# A minibinder interface with a thermonuclease family protein

The target is a thermonuclease family protein from Pseudomonadota, or possibly one domain of it: MLTLVLALLGYYLSPYGPNAAEESPRKTTNVLSGSFYLAEVTRVADGDTITVRNRDGATHKIRMHAVDAPELKQAGGEQSKAWLVQQLMNKNVKIVVSNTDRYKRQVAKVILPVEGCEKRLCEGETDINLKAIEAGHAWWYREYARSQSSEDRVLYEAAEDLARNKRKGLWQQTAPQAPWQWRTEQRNQR

The starting design is a 63-residue minibinder: SRAEEDYEEALPRHLAQVVADIMETGNPGNWSPRVFRNGVKAAVVRAEREARRELRREEERRR

Here is the predicted structure of the unmutated complex.
């Protein structure tokens, strides 16, 4: 047991193995120490975009942070949307906003709460953004990774690696195309 | 403090469980160095989070 723990730590900390880890910000604060709001999911537009309504009746369009799902017209797009509907439609969620983009969408992590954690963010609550990657319904979108915590970058990268290895969802395709590449090709055909 | 001691005792247990889960669900012989490295990094992150969760639960019970 101790030998396995030391081997894992040795591999992780090796100067010749993994990238020299950028020091995680000391603490749990980079996970979810910030504010969030509760809302009901009222619409799923595609595999990474939803509409929510908060307790005051205000609606917000949410772009799931750091993931990129296939477009609806792209292979896998309807499946990613259907999966997200199954996870979120009509559910109460926690919205952890990172920023608002130029289209007035809140770029956010979407969390399914567990009972007893309504007043705070708990470790172990379901990060749906991460789960979408794990299920093979979205890519980890590195363009947005700079605003992720170091812990989330590690989890999201590993989730995509494992989904590829296990041929989950979109990874069953022979040559899956990243959505940002597909969008560029569609623009060039117009 | 006792909370720090609880964390230090819990972390190895959670790491060992994550390693066992990886060995049961993965095929380590076929993993590329990248997949293995990133899996180890993720296991450490998960173990650290679970140990902090135990610490927070213990603090809440003491209220």
């Amino acid at each position: 047991m101790l030998t396995l723990v030391l081997a894992l730590l040795g591999y992780y900390l090796s100067p010749y193995g993994p990238n020299a880890a950028e020091e995680s910000p000391r603490k749990t604060t980079n996970v979810l120490s910030g504010s969030f709001y509760l809302a009901e999911v009222t619409r799923v537009a595609d595999g990474d975009t939803i509409t929510v309504r908060n307790r005051d009746g205000a609606t917000h369009k949410i772009r799931m942070h750091a993931v990129d799902a296939p477009e609806l017209k792209q292979a896998g797009g309807e499946q990613s949307k259907a999966w997200l509907v199954q996870q979120l439609m009509n559910k109460n969620v926690k919205i952890v906003v990172s920023n608002t983009d130029r289209y007035k969408r809140q770029v956010a992590k979407v969390i399914l709460p567990v009972e007893g954690c309504e007043k705070r963010l708990c470790e172990g609550e379901t990060d749906i953004n991460l789960k979408a990657i794990e299920a093979g319904h979205a890519w980890w979108y590195r363009e947005y990774a700079r605003s992720q915590s170091s812990e989330d970058r590690v989890l999201y990268e590993a989730a995509e690696d494992l989904a590829r290895n296990k041929r989950k969802g979109l990874w069953q395709q022979t040559a899956p195309q990243a959505p940002w590449q597909w969008r560029t090709e569609q623009r060039n055909q117009r | 403090s006792r909370a720090e001691e609880d964390y230090e005792e819990a972390l190895p247990r959670h790491l060992a469980q994550v390693v066992a889960d990886i060995m049961e669900t993965g095929n380590p012989g076929n993993w590329s160095p990248r997949v293995f490295r990133n899996g180890v990094k993720a296991a450490v992150v998960r173990a650290e989070r679970e140990a902090r969760r135990e610490l927070r639960r213990e603090e809440e019970r003491r209220r």

The site combines an acidic patch, including target E123, E134, E151, D152, E157 and D161, with the target's leucine-rich N-terminal helix. The binder has two helices joined by a loop, and its arginine-rich helix 2 runs along the acidic patch and over target V154 and L155. Nothing here has been measured: every structure and every effect is a prediction.

## Helix 2 and the acidic patch

Trial 1 changes V to M at position 45 of the binder, where the valine rests against target E151, V154 and L155. Predicted binding is weaker than for the starting design. The variant cannot be placed reliably on the target, so its contacts are unknown, but methionine may be too long for a spot that fits compact valine.

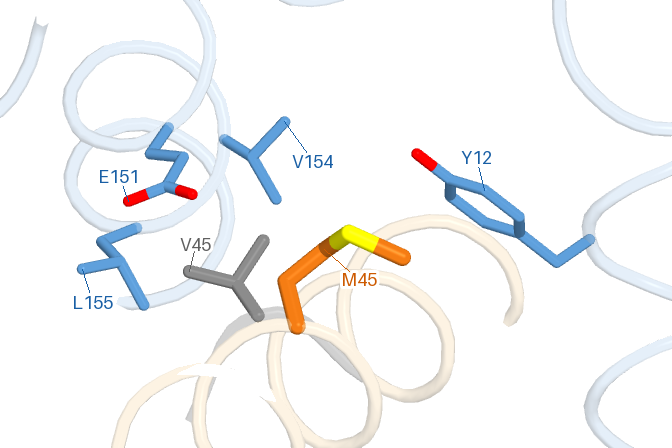
V to M at position 45, overlaid on the earlier pose, with the old side chain gray, the new one orange and target Y12, E151, V154 and L155 blue. Only one of the repeated predictions is pictured each time, with dashes for its possible hydrogen bonds; the description keeps to bonds found in a majority of the models.

Trial 2 changes R to H at position 52, whose arginine forms a salt bridge with target E151. The variant scores below the starting design and has no dependable pose. Histidine is shorter and mostly uncharged, so it probably cannot maintain that bridge.

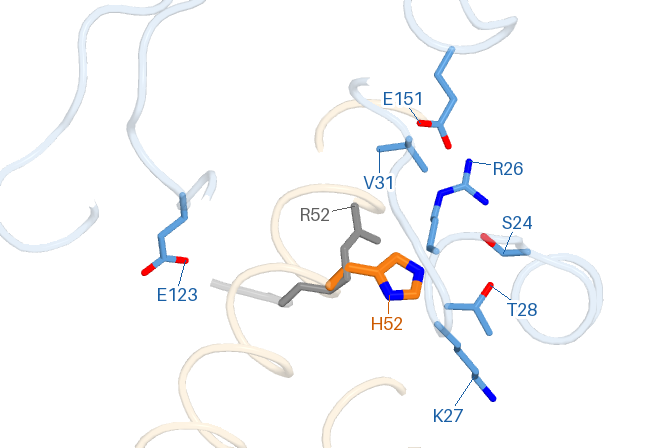
R to H at position 52, with target residues including R26, E123 and E151.

Trial 3 combines W to F at position 31, G to M at position 39 and A to L at position 42. In the binder's loop, W31 grazes target N165. On helix 2, G39 has no steady partner and A42 just reaches target V154, L155 and A158. The predicted effect is negative, and the binder's placement is uncertain. Added bulk on helix 2 could hold it away from the target, though no single change can be blamed.

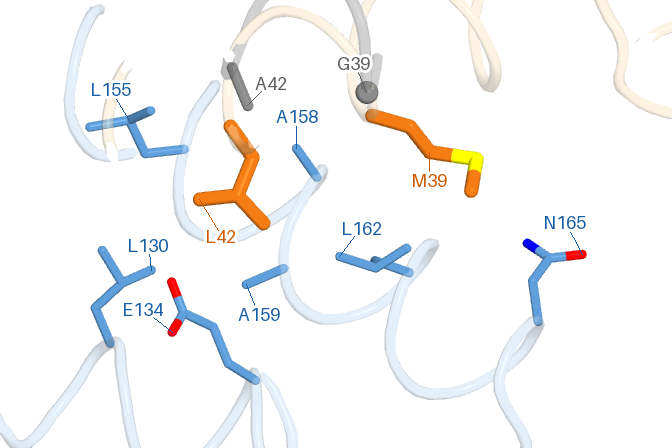
A to L at position 42 and G to M at position 39, with target residues including L155, A158 and L162.

Trial 4 changes R to Y at position 37, a helix 2 residue without a lasting target contact. Predicted binding is about the same, and the starting design stays. The tyrosine finds no steady partner either, although the pose shifts and binder K41 loses its packing against target Y12.

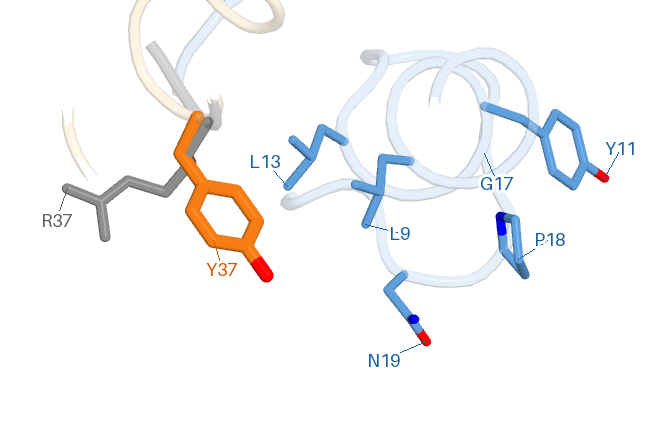
R to Y at position 37, with target residues including L9, Y11 and L13.

Trial 5 makes three changes on helix 2: P to A at position 33, A to K at position 42 and R to A at position 49. Binder P33 has no regular contact and A42 only light ones, while R49 forms salt bridges with target E123, E151 and D152. Predicted affinity decreases, and no clear pose emerges. Losing those bridges or crowding position 42 could each account for it.

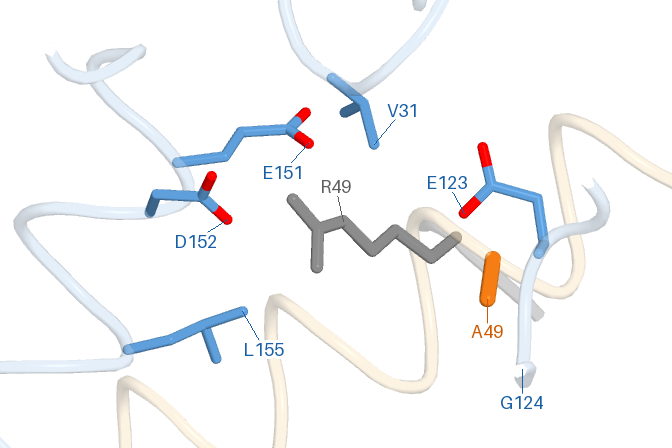
R to A at position 49, overlaid on the earlier pose, with target residues including E123, E151 and D152.

Trial 6 changes E to R at position 48, where the glutamate lies close to the like-charged target E151. The change is predicted to be advantageous, and this becomes the best design so far. Binder R48 packs against target E23, forms a salt bridge with it and hydrogen-bonds to the backbone of target Y12. Elsewhere, binder R34 is no longer near target R142, and binder N38 stops packing against target A158. The likely benefit is that an attraction replaces a repulsion beside the acidic patch.

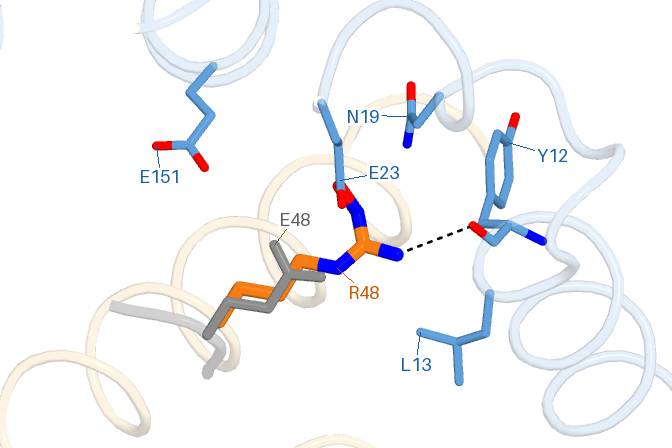
E to R at position 48, with target residues including Y12, E23 and E151.

Trial 7, built on that design, combines R to H at position 34, V to F at position 45 and R to F at position 48. Binder R34 pairs with target E157 and D161, V45 sits against target E151, V154 and L155, and R48 holds target E23 and Y12. The variant scores far below the best design so far, with no trustworthy pose. Removing two positive charges from an acidic site while enlarging position 45 is a plausible cause, but the contributions cannot be separated.

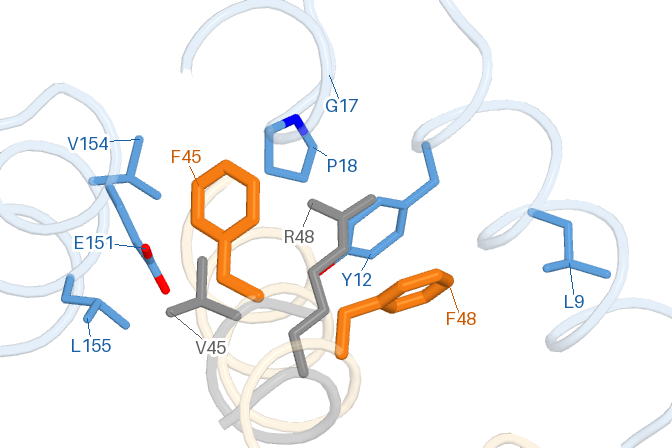
V to F at position 45 and R to F at position 48, with target residues including Y12, E151, V154 and L155.

## Helix 1, the loop and the facing side of helix 2

Trial 8 changes L to G at position 15 on helix 1, where the leucine lies against target L13. Predicted binding is much weaker, and the complex is poorly defined. Glycine offers no hydrophobic side chain and tends to destabilize helices, so both the contact and the fold may suffer.

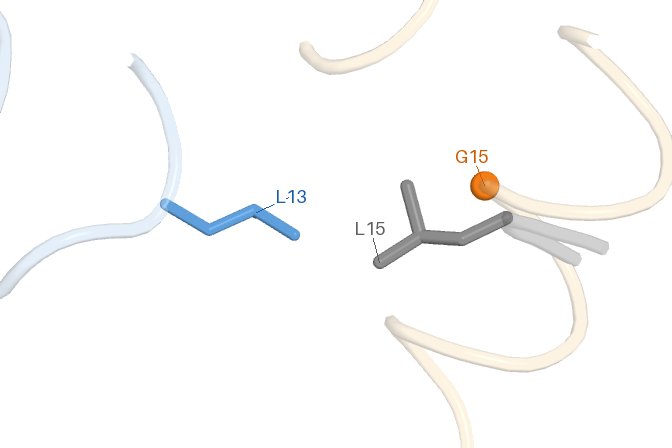
L to G at position 15, overlaid on the earlier pose, with target L13.

Trial 9 changes A to Q at position 42, whose methyl group brushes target V154, L155 and A158. This is predicted to be very damaging, and the new contacts cannot be established. There is probably little room here, which would also fit the results of the combinations containing leucine or lysine at this position.

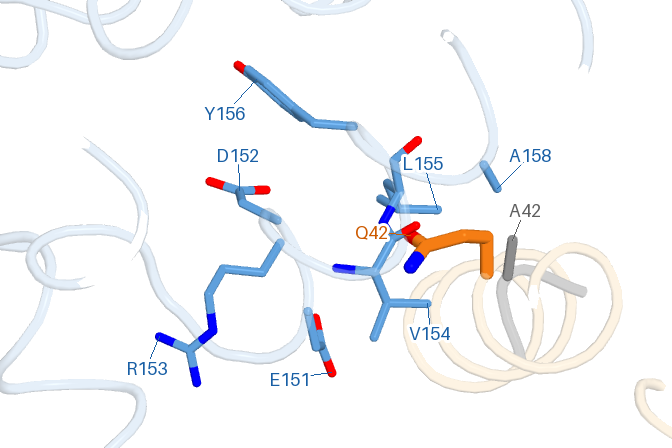
A to Q at position 42, overlaid on the earlier pose, with target residues including V154, L155 and A158.

Trial 10 combines L to K at position 15, R to L at position 34 and R to Y at position 56. Binder L15 touches target L13, R34 bridges to target E157 and D161, and R56 sits near the like-charged target R120. Predicted affinity decreases sharply, leaving no reliable pose. Any relief of repulsion at position 56 is presumably outweighed by putting charge into a hydrophobic contact, losing the salt bridges, or both.

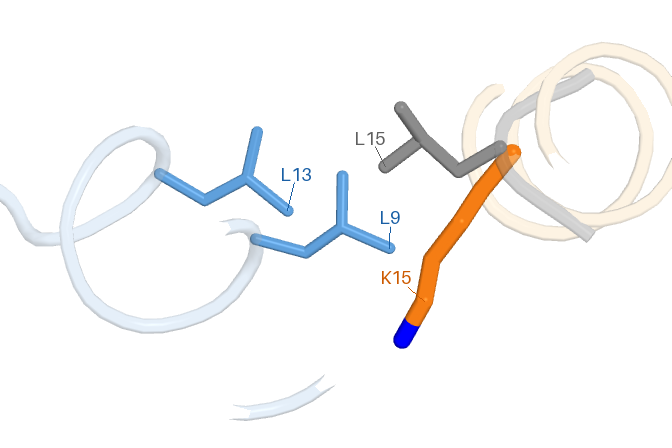
L to K at position 15, overlaid on the earlier pose, with target L9 and L13.

Trial 11 changes P to E at position 28, a loop residue with no steady target partner. The predicted effect is strongly negative, and the binder's placement is unresolved. Contacts do not explain this, though proline's rigidity may help set the loop's shape.

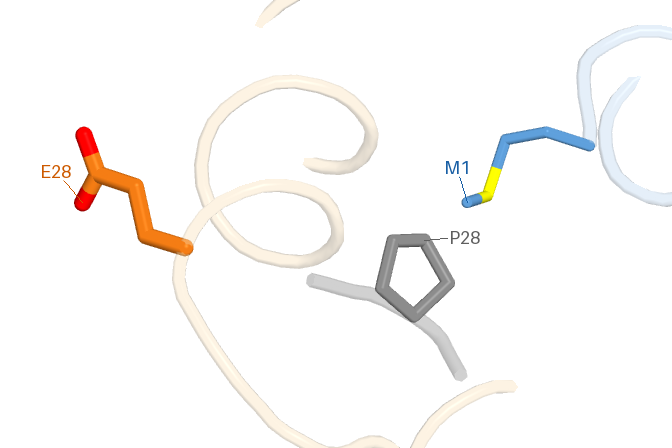
P to E at position 28, overlaid on the earlier pose, with target M1.

Trial 12 changes M to K at position 23 on helix 1, where the methionine leans on target L2. The variant scores far below the best design so far and gives no convincing pose. A charged side chain probably suits this hydrophobic end of the target poorly.

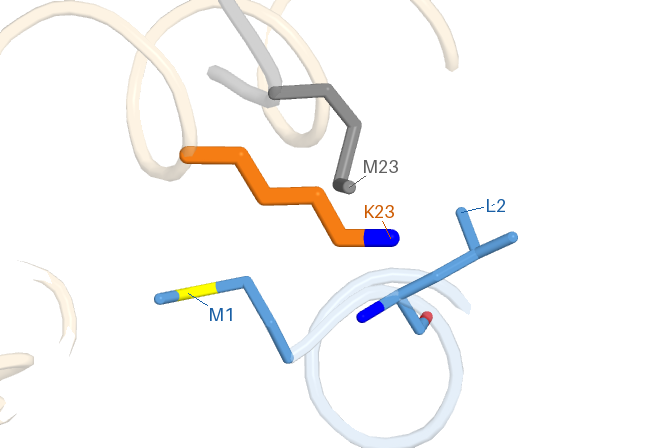
M to K at position 23, overlaid on the earlier pose, with target M1 and L2.

## The target's N-terminal helix and the interface edges

Trial 13 makes three changes on helix 2: F to L at position 36, R to W at position 37 and R to Q at position 49. Binder F36 skims target L4 and R37 skims target Y12, while R49 lies against target E123 and bridges to target E151 and D152. Predicted binding is much stronger, and all three changes join R48 in the best design so far.

Binder W37 now packs against target L9 and L13, L36 lightly touches target L6, and Q49 hydrogen-bonds to target E151. The pose shifts, bringing binder Y7 onto target Y16 and binder D21 onto target L162, and moving binder L15 from target L13 to L6. Binder I22 and M23 lose their respective contacts with target V5 and L2. Tryptophan's broad ring suits a leucine surface, but the gain may come from the wider rearrangement, and no single change can take the credit.

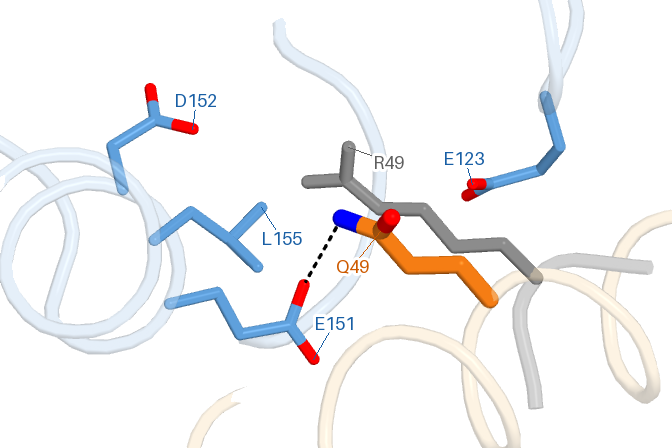
R to Q at position 49, with target E123, E151, D152 and L155.

Trial 14 changes I to V at position 22, a helix 1 residue that now lacks a steady target contact. The change is predicted to be tolerated, with no clear gain, and is not kept. Valine has no lasting partner either, which probably explains why trimming one carbon matters little.

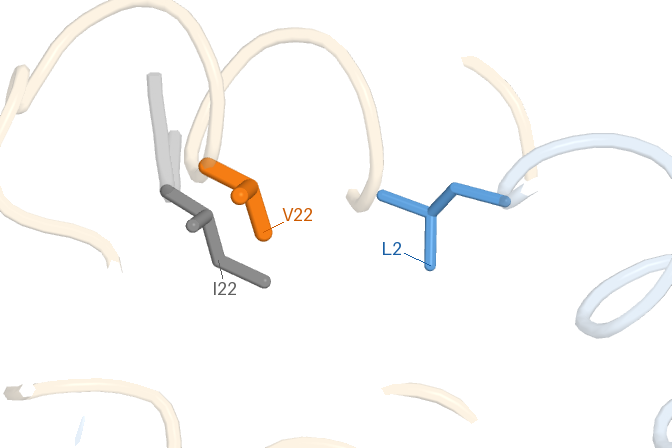
I to V at position 22, with target L2.

Trial 15 combines I to V at position 22, V to T at position 35 and W to R at position 37. Binder I22 has no regular partner, V35 rests on target D161, and W37 covers target L9 and L13. Predicted affinity decreases greatly. Binder V22 remains without a partner, T35 still meets target D161, and R37 lies against target Y12. The pose shifts: binder Y7 moves from target Y16 to P25, binder L15 returns from target L6 to L13, binder P28 meets target M1, and binder D21 leaves target L162. Since V22 alone is neutral, the likelier causes are the more polar, helix-disfavoring threonine, the loss of tryptophan, or their combination.

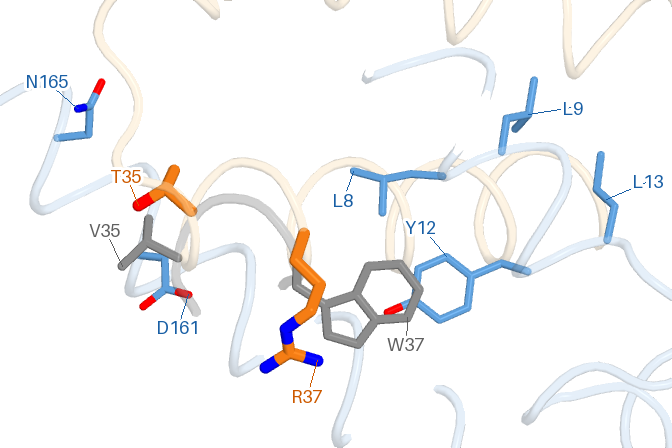
W to R at position 37 and V to T at position 35, with target residues including L9, Y12, L13 and D161.

Trial 16 combines Y to F at position 7, W to R at position 37 and E to A at position 59. Binder Y7 lies along target S14, P15 and Y16, W37 covers target L9 and L13, and E59 has no steady contact. The variant scores about level with the best design so far and is not carried forward. In a shifted pose, binder F7 and A59 have no lasting partners, R37 touches target Y12, K41 gains target V154, and L15 loses target L6. New contacts may offset the lost ones. Tryptophan therefore seems dispensable in this setting, which suggests that T35, alone or in combination, contributes to the drop in trial 15.

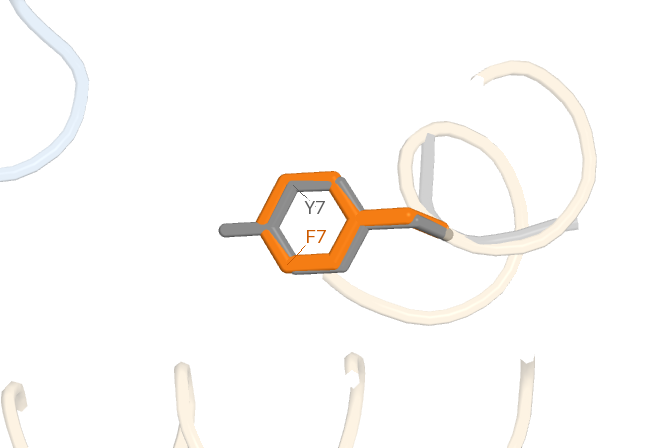
Y to F at position 7, with the old binder overlaid on the new pose and no target residue close enough to draw.

Trial 17 changes E to A at position 9, a helix 1 residue that makes no consistent contact with the target. Predicted binding is essentially unchanged, and the glutamate stays. Alanine makes no steady contact either, so the position probably lies outside the interface.

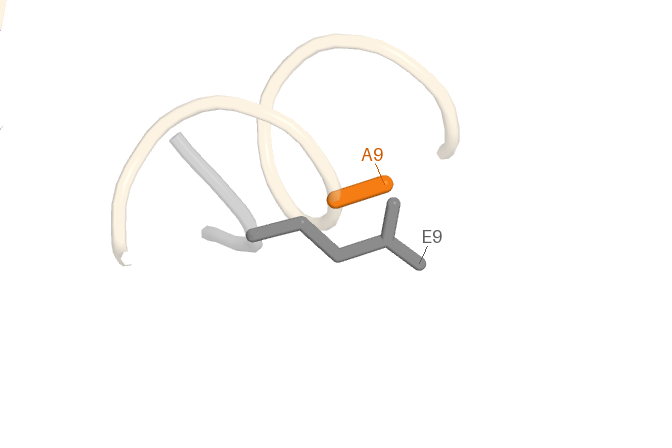
E to A at position 9, with no target residue near enough to show.

## The whole interface

The best design overall carries F to L at position 36, R to W at position 37, E to R at position 48 and R to Q at position 49. Its predicted binding is much stronger than that of the starting design, and its interface is modelled with confidence.

Its sequence is: SRAEEDYEEALPRHLAQVVADIMETGNPGNWSPRVLWNGVKAAVVRARQEARRELRREEERRR

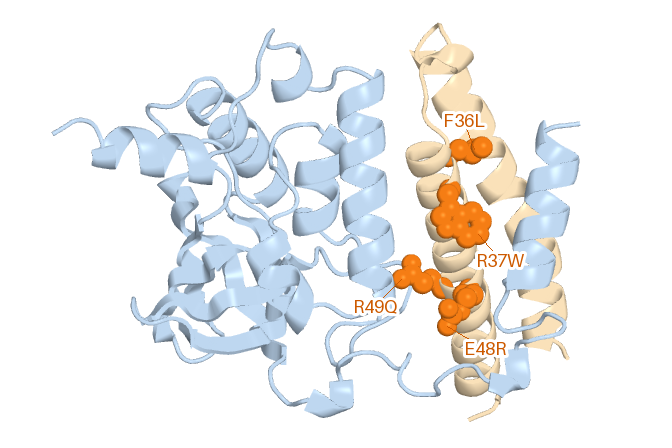
The final complex, with the target pale blue, the binder pale orange and the side chains that differ from the start as orange spheres.

The predictions favor a positively charged helix 2 along the acidic patch. Salt bridges join binder R34 to target D161, R46 to target E134, R48 to target E23 and E151, R52 to target E151, and R56 to target E123, while binder E60 pairs with target R120. Single changes support arginine at positions 48 and 52. Position 49 can hold a neutral hydrogen-bonding residue, at least alongside L36 and W37. Where helix 2 crosses target V154 and L155, compact side chains are favored: alanine at 42 and valine at 45.

Against the target's N-terminal helix, the predictions favor hydrophobic side chains. Binder L11, L15, V19, W37 and V40 provide them, although only 15 and 37 are tested, and 37 accepts arginine in one combination. At the edges, binder Y7 lies on the target loop from S14 to Y16, and binder D21 and E24 pair with target K166.

The predictions argue against glutamate at binder position 48, histidine at 52, larger side chains at 42 or 45, and glycine at 15. They also disfavor lysine at 23 and glutamate in place of the loop proline at 28, both tested before the pose shift of trial 13. Lysine at 15 and threonine at 35 deserve caution too, though the evidence comes only from combined changes.